# Nanobody substitutions against a Sphingomonas ACT domain protein

The target was an ACT domain-containing protein from an unclassified Sphingomonas.

Target sequence: MTDPQQITVDFTPGEGAVGRIVGLVERRGFELRGLAMHDRDGRASMTLDLIARDAGRRLDVLDLQLRRLIGVHHVSTSPATDIAQ

Starting nanobody, with both chains numbered sequentially rather than by an antibody scheme: EVQLVESGGGLVQPGGSLRLSCAASGYTGVFYLMGWYRQAPGKGREFVAAIDIKGRTVYADSVKGRFTISRDNSKNTVYLQMNSLRAEDTAVYYCAAEDYYDPDKDYWGQGTQVTVSS

All the structures and binding effects described here were computed, and none was measured.

## CDR3 and CDR1 against the target helices

The first mutant, E98D, shortened a CDR3 glutamate that formed salt bridges with target Arg28 and Arg68 and a hydrogen bond to target Gln65. Under this substitution, predicted affinity moved sharply downward from the starting design. The complex could not be modelled reliably, but since the charge was unchanged, the likely problem was reach: aspartate is one methylene shorter.

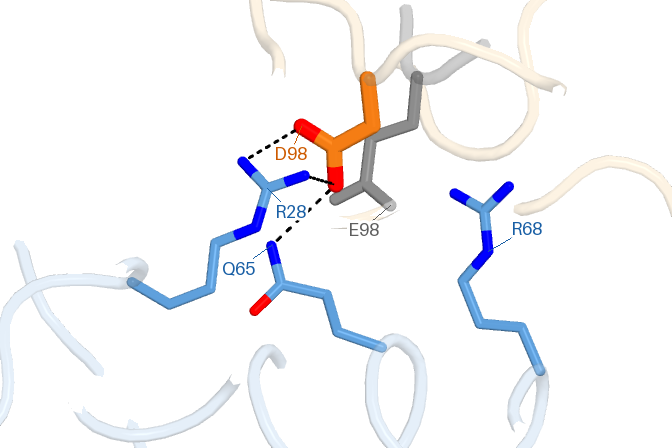
E98D with target Arg28, Gln65 and Arg68, showing the old side chain in gray, the new one in orange and target residues in blue. Only one of the repeated predictions is pictured each time, with dashes for its possible hydrogen bonds; the description keeps to bonds found in a majority of the models.

In Y32F+I53L+K54S, the CDR1 tyrosine had rested against target Leu64 and Arg68 and hydrogen-bonded to their backbone, while the two CDR2 residues had no consistent partner. As a result of these substitutions, much predicted affinity was lost, and no dependable binding mode emerged. The missing tyrosine hydroxyl was the natural suspect, although its removal was not tested alone.

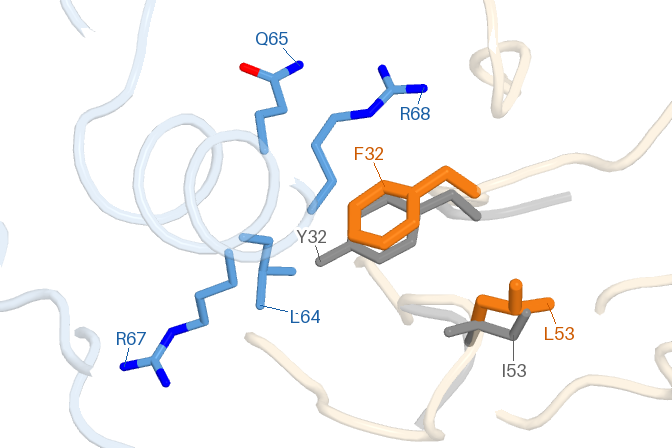
Y32F and I53L with target Leu64, Gln65, Arg67 and Arg68.

## The CDR2 strand and the target's tail

Y59M replaced a CDR2 tyrosine whose backbone hydrogen-bonded to target Arg58. Computed against the starting design, the outcome was positive for binding, and this mutant became the best design so far. Methionine made the same backbone bond, so the contacts did not explain the gain.

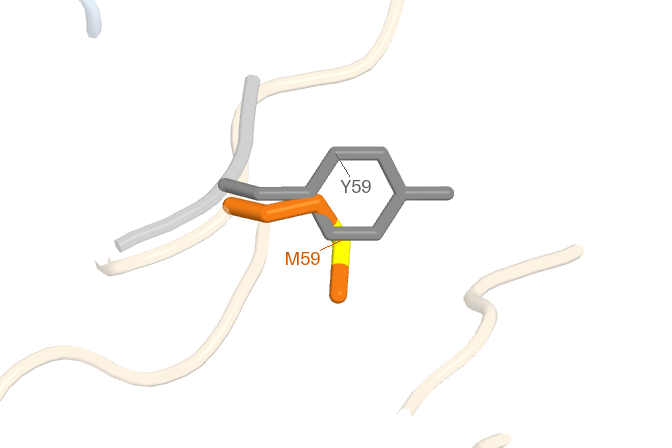
Y59M, with no target residue near enough to be drawn.

Y32F+T57P+Y100K changed all three binder loops. Tyr32 lay against target Leu64 and Arg68 and bonded to the Leu64 backbone, Thr57 paired backbone to backbone with Ala84 in the target's C-terminal tail, and the Tyr100 backbone bonded to target Arg68. On this target the combination was a probable large impairment relative to the best design so far, and the binder could not be placed with confidence. Loss of the Tyr32 hydroxyl may have mattered, as may the proline, which lacks an amide hydrogen and could have disturbed the backbone pairing.

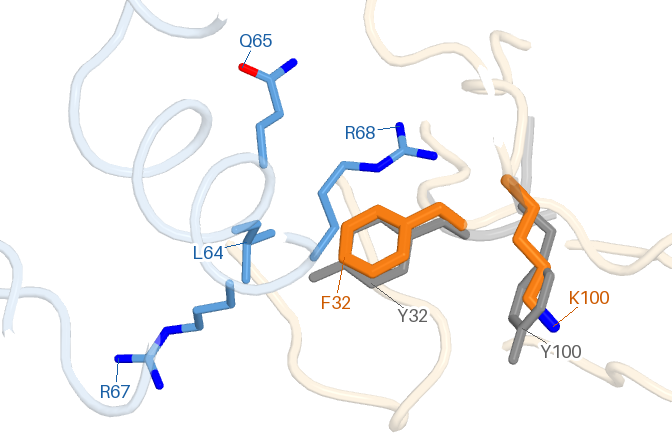
Y32F and Y100K with target Leu64, Gln65, Arg67 and Arg68.

Next came G55Y+T57F+P103D. In CDR2, Gly55 grazed target Ala84 and Gln85, and Thr57 made the backbone pairing. In CDR3, Pro103 leaned on target Arg68 and bonded through its backbone to target Arg28. In the prediction the trio seemed to help binding, and it was carried forward alongside Y59M.

Binder Tyr55 stayed peripheral, while Phe57 kept the pairing and settled against target Ala84 and Gln85. Binder Asp103 kept the backbone bond, contacted target Leu24 and formed salt bridges with target Arg27 and Arg68. Elsewhere, binder Val58 reached target Ile83, though some contacts lapsed, including the bridge from binder Glu98 to target Arg68. Closer packing along the tail and an acid among the arginines were both plausible causes, and they could not be separated.

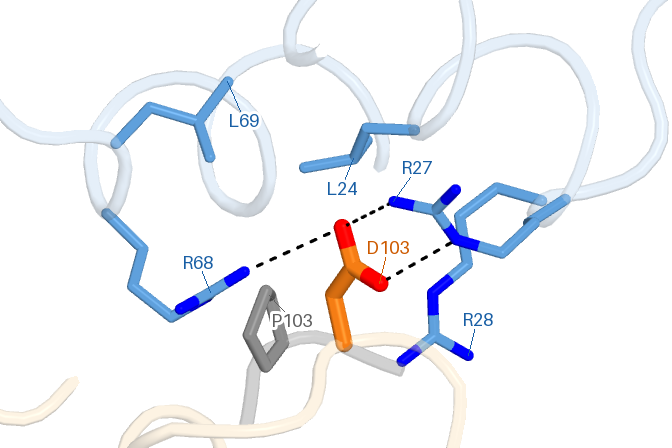
P103D with target Leu24, Arg27, Arg28, Arg68 and Leu69.

## CDR3 and the arginine cluster

Y100R altered a CDR3 residue that held target Arg68 through its backbone. Carrying it, the binder was predicted to attach more firmly, and it became the best design so far. The backbone bond persisted, and close packing with target Arg27 passed from binder Asp104 to Asp103. A small adjustment of the loop may have helped, but the contacts gave no clear reason to favor arginine beside so basic a surface.

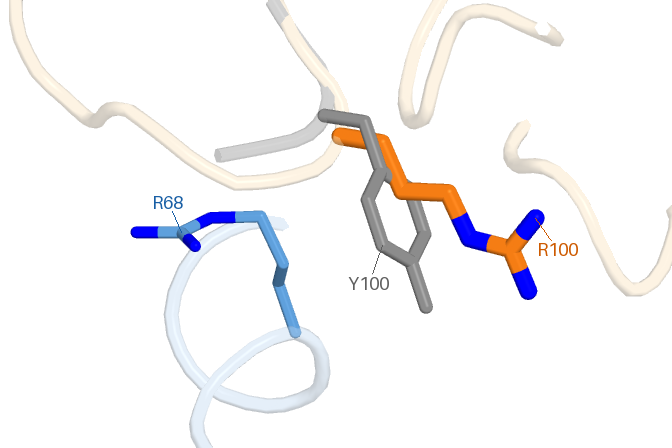
Y100R with target Arg68.

D104S removed a CDR3 carboxylate that formed a salt bridge with target Arg27. Under this substitution predicted affinity hardly moved, and the aspartate was retained. Serine only brushed target Arg27 and Arg28, while target Arg68 switched its salt bridge from binder Asp103 to Glu98. The Asp104 bridge therefore looked dispensable, perhaps because neighboring acids could compensate.

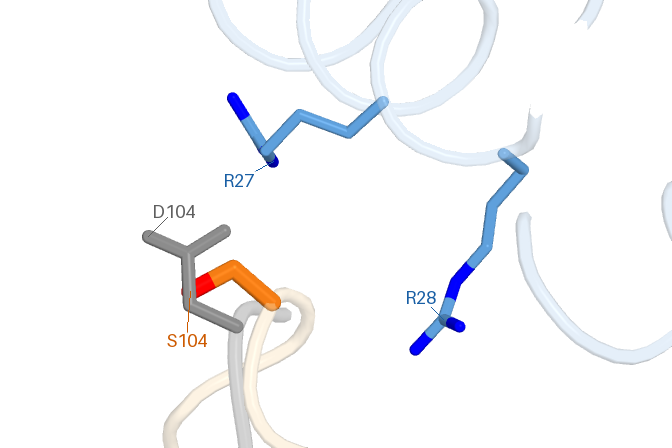
D104S with target Arg27 and Arg28.

D99E+D103E+D104L changed three CDR3 aspartates. Asp99 sat at the fringe of target Arg68, Asp103 bridged target Arg27 and Arg68, and Asp104 also bridged Arg27. As a result, predicted affinity was lost, and the mutant was set aside. Binder Glu99 gained a backbone bond to target Arg68, Glu103 lay against target Leu24, Arg68 and Leu69, and Leu104 touched target Arg27. None made a salt bridge, which suggested that packing was a poor replacement for charge pairing here.

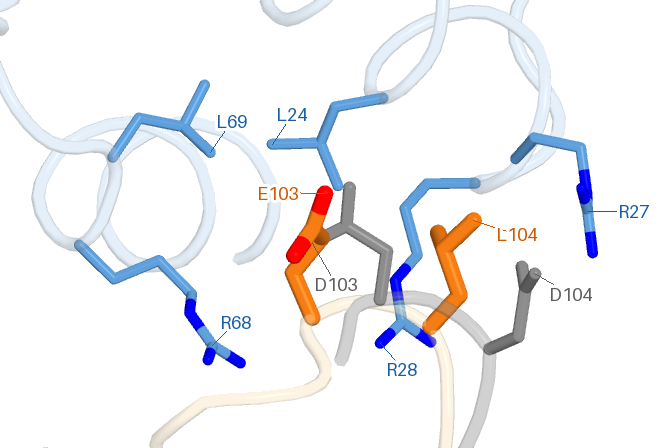
D103E and D104L with target Leu24, Arg27, Arg28, Arg68 and Leu69.

E98P+Y101D+D106P also lay within CDR3. Glu98 and Asp106 both bridged target Arg28, Glu98 also bonded to target Gln65, and the Tyr101 backbone bonded to target Arg68. Computed against the best design so far, the outcome was strongly negative for binding, with no trustworthy model of the complex. Removing both acidic partners of Arg28 was one likely cause, and two prolines could also have distorted the loop.

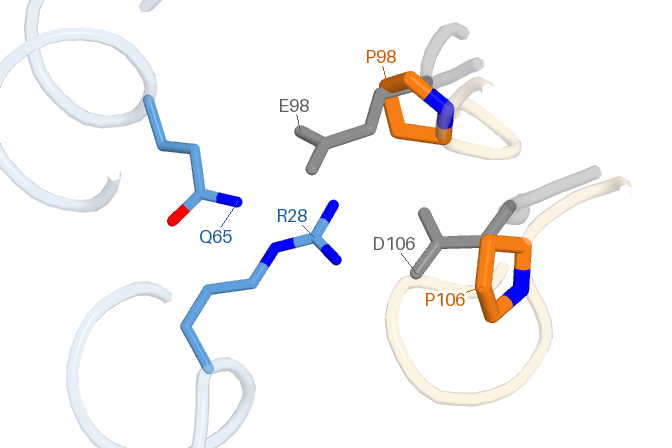
E98P and D106P, overlaid on the earlier design's pose, with target Arg28 and Gln65.

## Around target Arg67 and Arg68

R56E reversed the charge of a CDR2 arginine that lay against target Gln85 and the like-charged target Arg67. On this target it was a probable large impairment. Glutamate did form a salt bridge with Arg67 and still touched Gln85, but packing against Arg67 disappeared. So did the backbone bonds from binder Lys54 to target Gln85 and from binder Tyr101 to target Arg68. Arginine's long side chain apparently contributed more through its fit than it cost in repulsion.

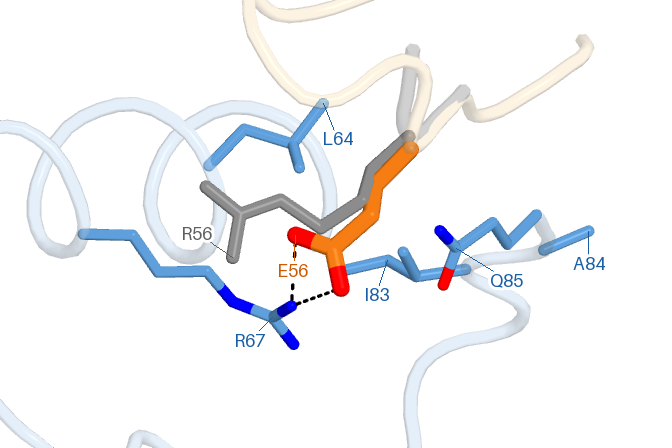
R56E with target Leu64, Arg67, Ile83, Ala84 and Gln85.

D102E lengthened a CDR3 acid that made only glancing contact with target Arg68. The change seemed binding-neutral in the prediction and was not kept. Glutamate remained just as marginal, which probably explained the indifference, although binder Arg100 lost its backbone bond to target Arg68.

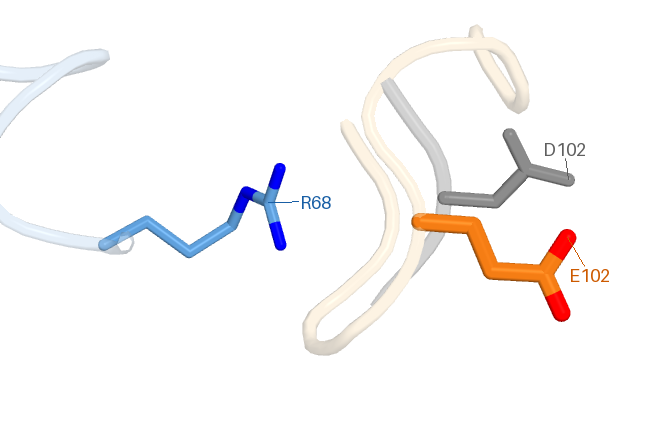
D102E with target Arg68.

Y32W+D52N+R56G combined CDR1 and CDR2 changes. Binder Tyr32 bonded to the backbone of target Leu64 and Arg68, Asp52 skimmed target Leu64, and Arg56 rested on target Arg67 and Gln85. Carrying these substitutions, the binder was expected to attach less firmly than the best design so far.

Binder Trp32 lay against target Arg67 and Arg68 but kept only the hydrogen bond to Leu64. Binder Asn52 made fuller contact with that leucine, and Gly56 scarcely reached the tail. Binder Tyr55 picked up contacts with target Arg67 and Gln85, perhaps making up in part for the missing arginine.

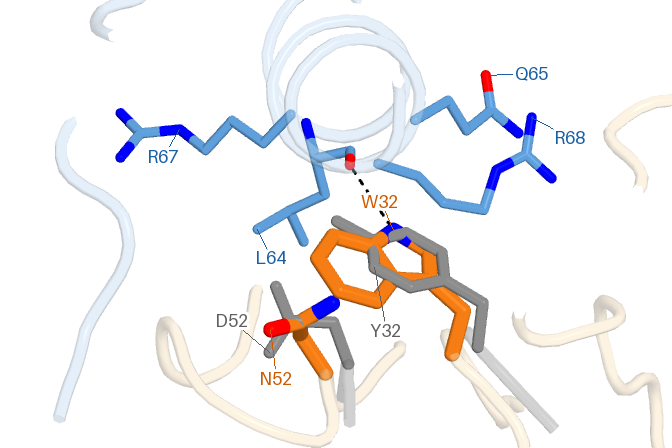
Y32W and D52N with target Leu64, Gln65, Arg67 and Arg68.

## The base of CDR3 and the patch around target Leu64

In L33S+F57M+E98Y, binder Leu33 had contacted target Leu64, Phe57 had lain along the target's tail, and Glu98 had held target Arg28 and Gln65. Under these substitutions predicted affinity fell steeply, and the binding geometry was uncertain. Losing the carboxylate was a plausible cause, possibly compounded by poorer hydrophobic cover for Leu64.

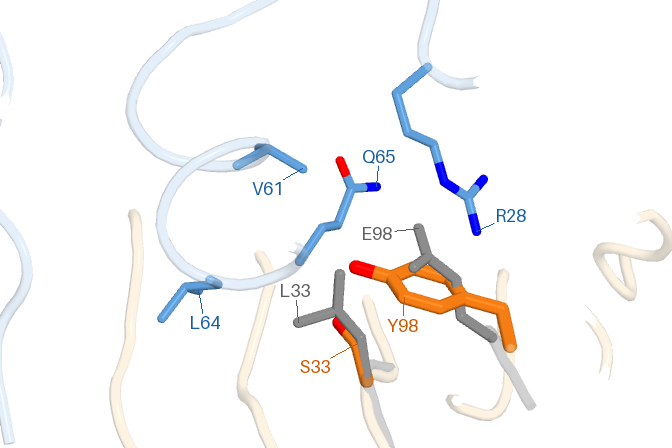
E98Y and L33S, overlaid on the earlier design's pose, with target Arg28, Val61, Leu64 and Gln65.

R56S+V58T+D106V replaced the binder's arginine beside target Arg67, its valine against target Asp60, Leu64 and Ile83, and an aspartate paired with target Arg28. As a result, a great deal of predicted affinity was lost, and no reliable complex was obtained. The shorter side chain at 56, a hydroxyl in a largely nonpolar contact and the missing salt bridge could each have contributed.

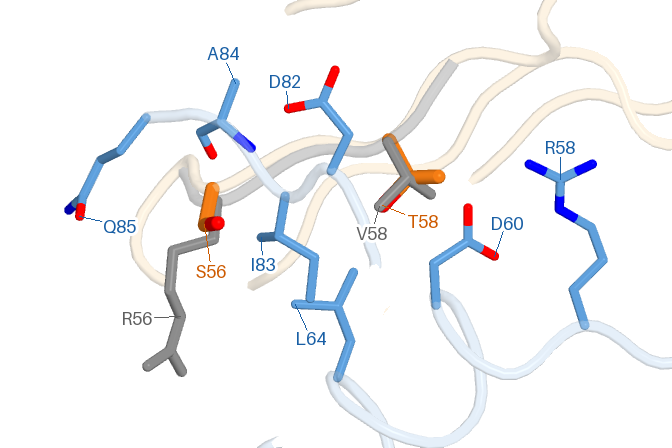
V58T and R56S, overlaid on the earlier design's pose, with target residues including Asp60, Leu64, Ile83 and Gln85.

E98T changed only the CDR3 glutamate that linked target Arg28 and Gln65. Computed against the best design so far, the outcome was strongly negative for binding. Threonine hardly reached either partner, and binder Arg100 lost its backbone bond to target Arg68. Together with E98D, this suggested that the position needed both a negative charge and the length to deliver it.

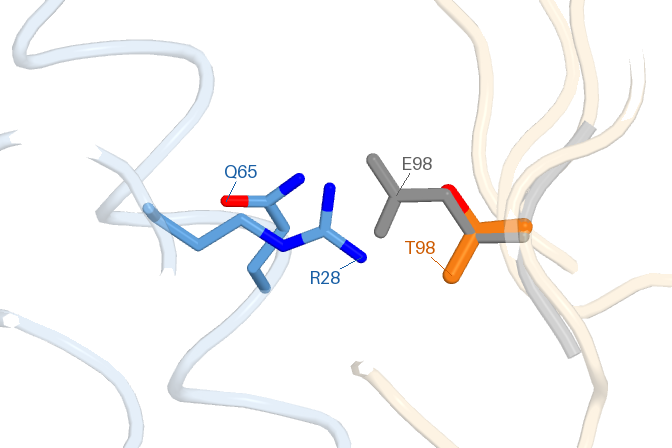
E98T with target Arg28 and Gln65.

R56S+F57T+D106V altered binder residues that contacted, respectively, target Arg67 and Gln85, Ala84 and Gln85, and Arg28. On this target it was a probable large impairment, and the model did not settle on a credible arrangement. Sharing R56S+D106V with an earlier mutant that fared similarly cast suspicion on that pair, though losing the Phe57 ring may also have counted.

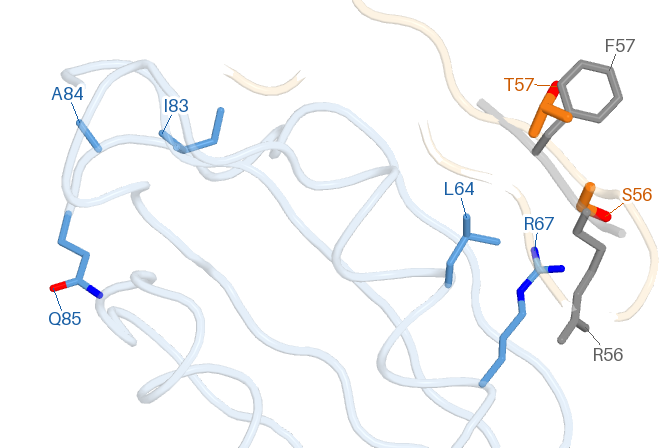
R56S and F57T with target Leu64, Arg67, Ile83, Ala84 and Gln85.

D99R reversed the charge of a CDR3 residue that only grazed target Arg68. In the prediction it seemed to hurt binding, and it was not kept. Arginine stayed peripheral, but binder Tyr101 lost its bond to Arg68, and binder Asp103 shifted its packing from target Leu24 and Arg27 to Arg68. Extra positive charge at this position may have unsettled the loop.

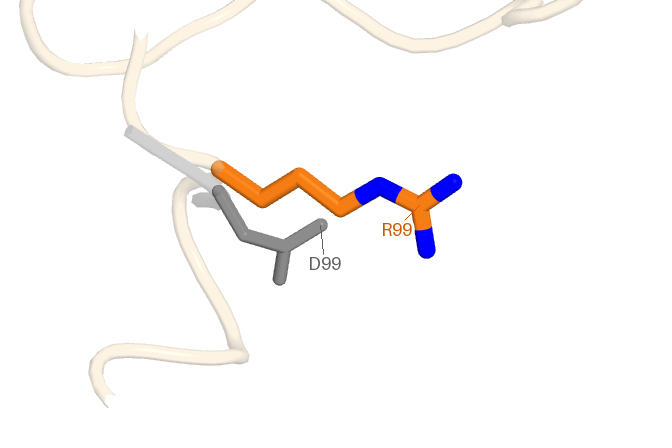
D99R, with no target residue near enough to be drawn.

## The interface as a whole

The best design overall carried G55Y+T57F+Y59M+Y100R+P103D. It was predicted to bind far better than the starting nanobody, and its interface was modelled with confidence.

Final sequence: EVQLVESGGGLVQPGGSLRLSCAASGYTGVFYLMGWYRQAPGKGREFVAAIDIKYRFVMADSVKGRFTISRDNSKNTVYLQMNSLRAEDTAVYYCAAEDRYDDDKDYWGQGTQVTVSS

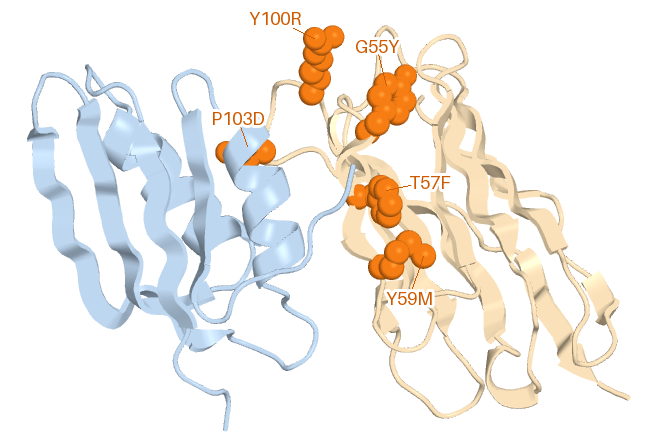
The final complex, with the target in pale blue, the binder in pale orange and side chains that differ from the start as orange spheres.

The predictions favor a binder that meets target Arg27, Arg28 and Arg68 with well-placed CDR3 acids. Glu98 has the strongest support, since neither a shorter acid nor threonine could replace it. Asp103 and Asp106 also form salt bridges, although they were changed only in combinations, whereas position 104 tolerates serine and 102 tolerates glutamate. Placement seems to matter more than net charge: arginine is favored over tyrosine at 100, but disfavored against aspartate at 99.

Around target Leu64 and the tail, the favored binder offers hydrophobic side chains at Leu33, Phe57 and Val58, plus Tyr32 with a hydroxyl for the target backbone, though none was tested alone. Its unchanged framework Phe47 covers target Arg58 and Val61, and its Met59 is favored for reasons the contacts leave open. The predictions argue against shortening Glu98, stripping CDR3 of its salt bridges, or exchanging binder Arg56 for glutamate merely because a target arginine lies nearby. More tentatively, they also discourage prolines in the CDR2 strand and at the base of CDR3.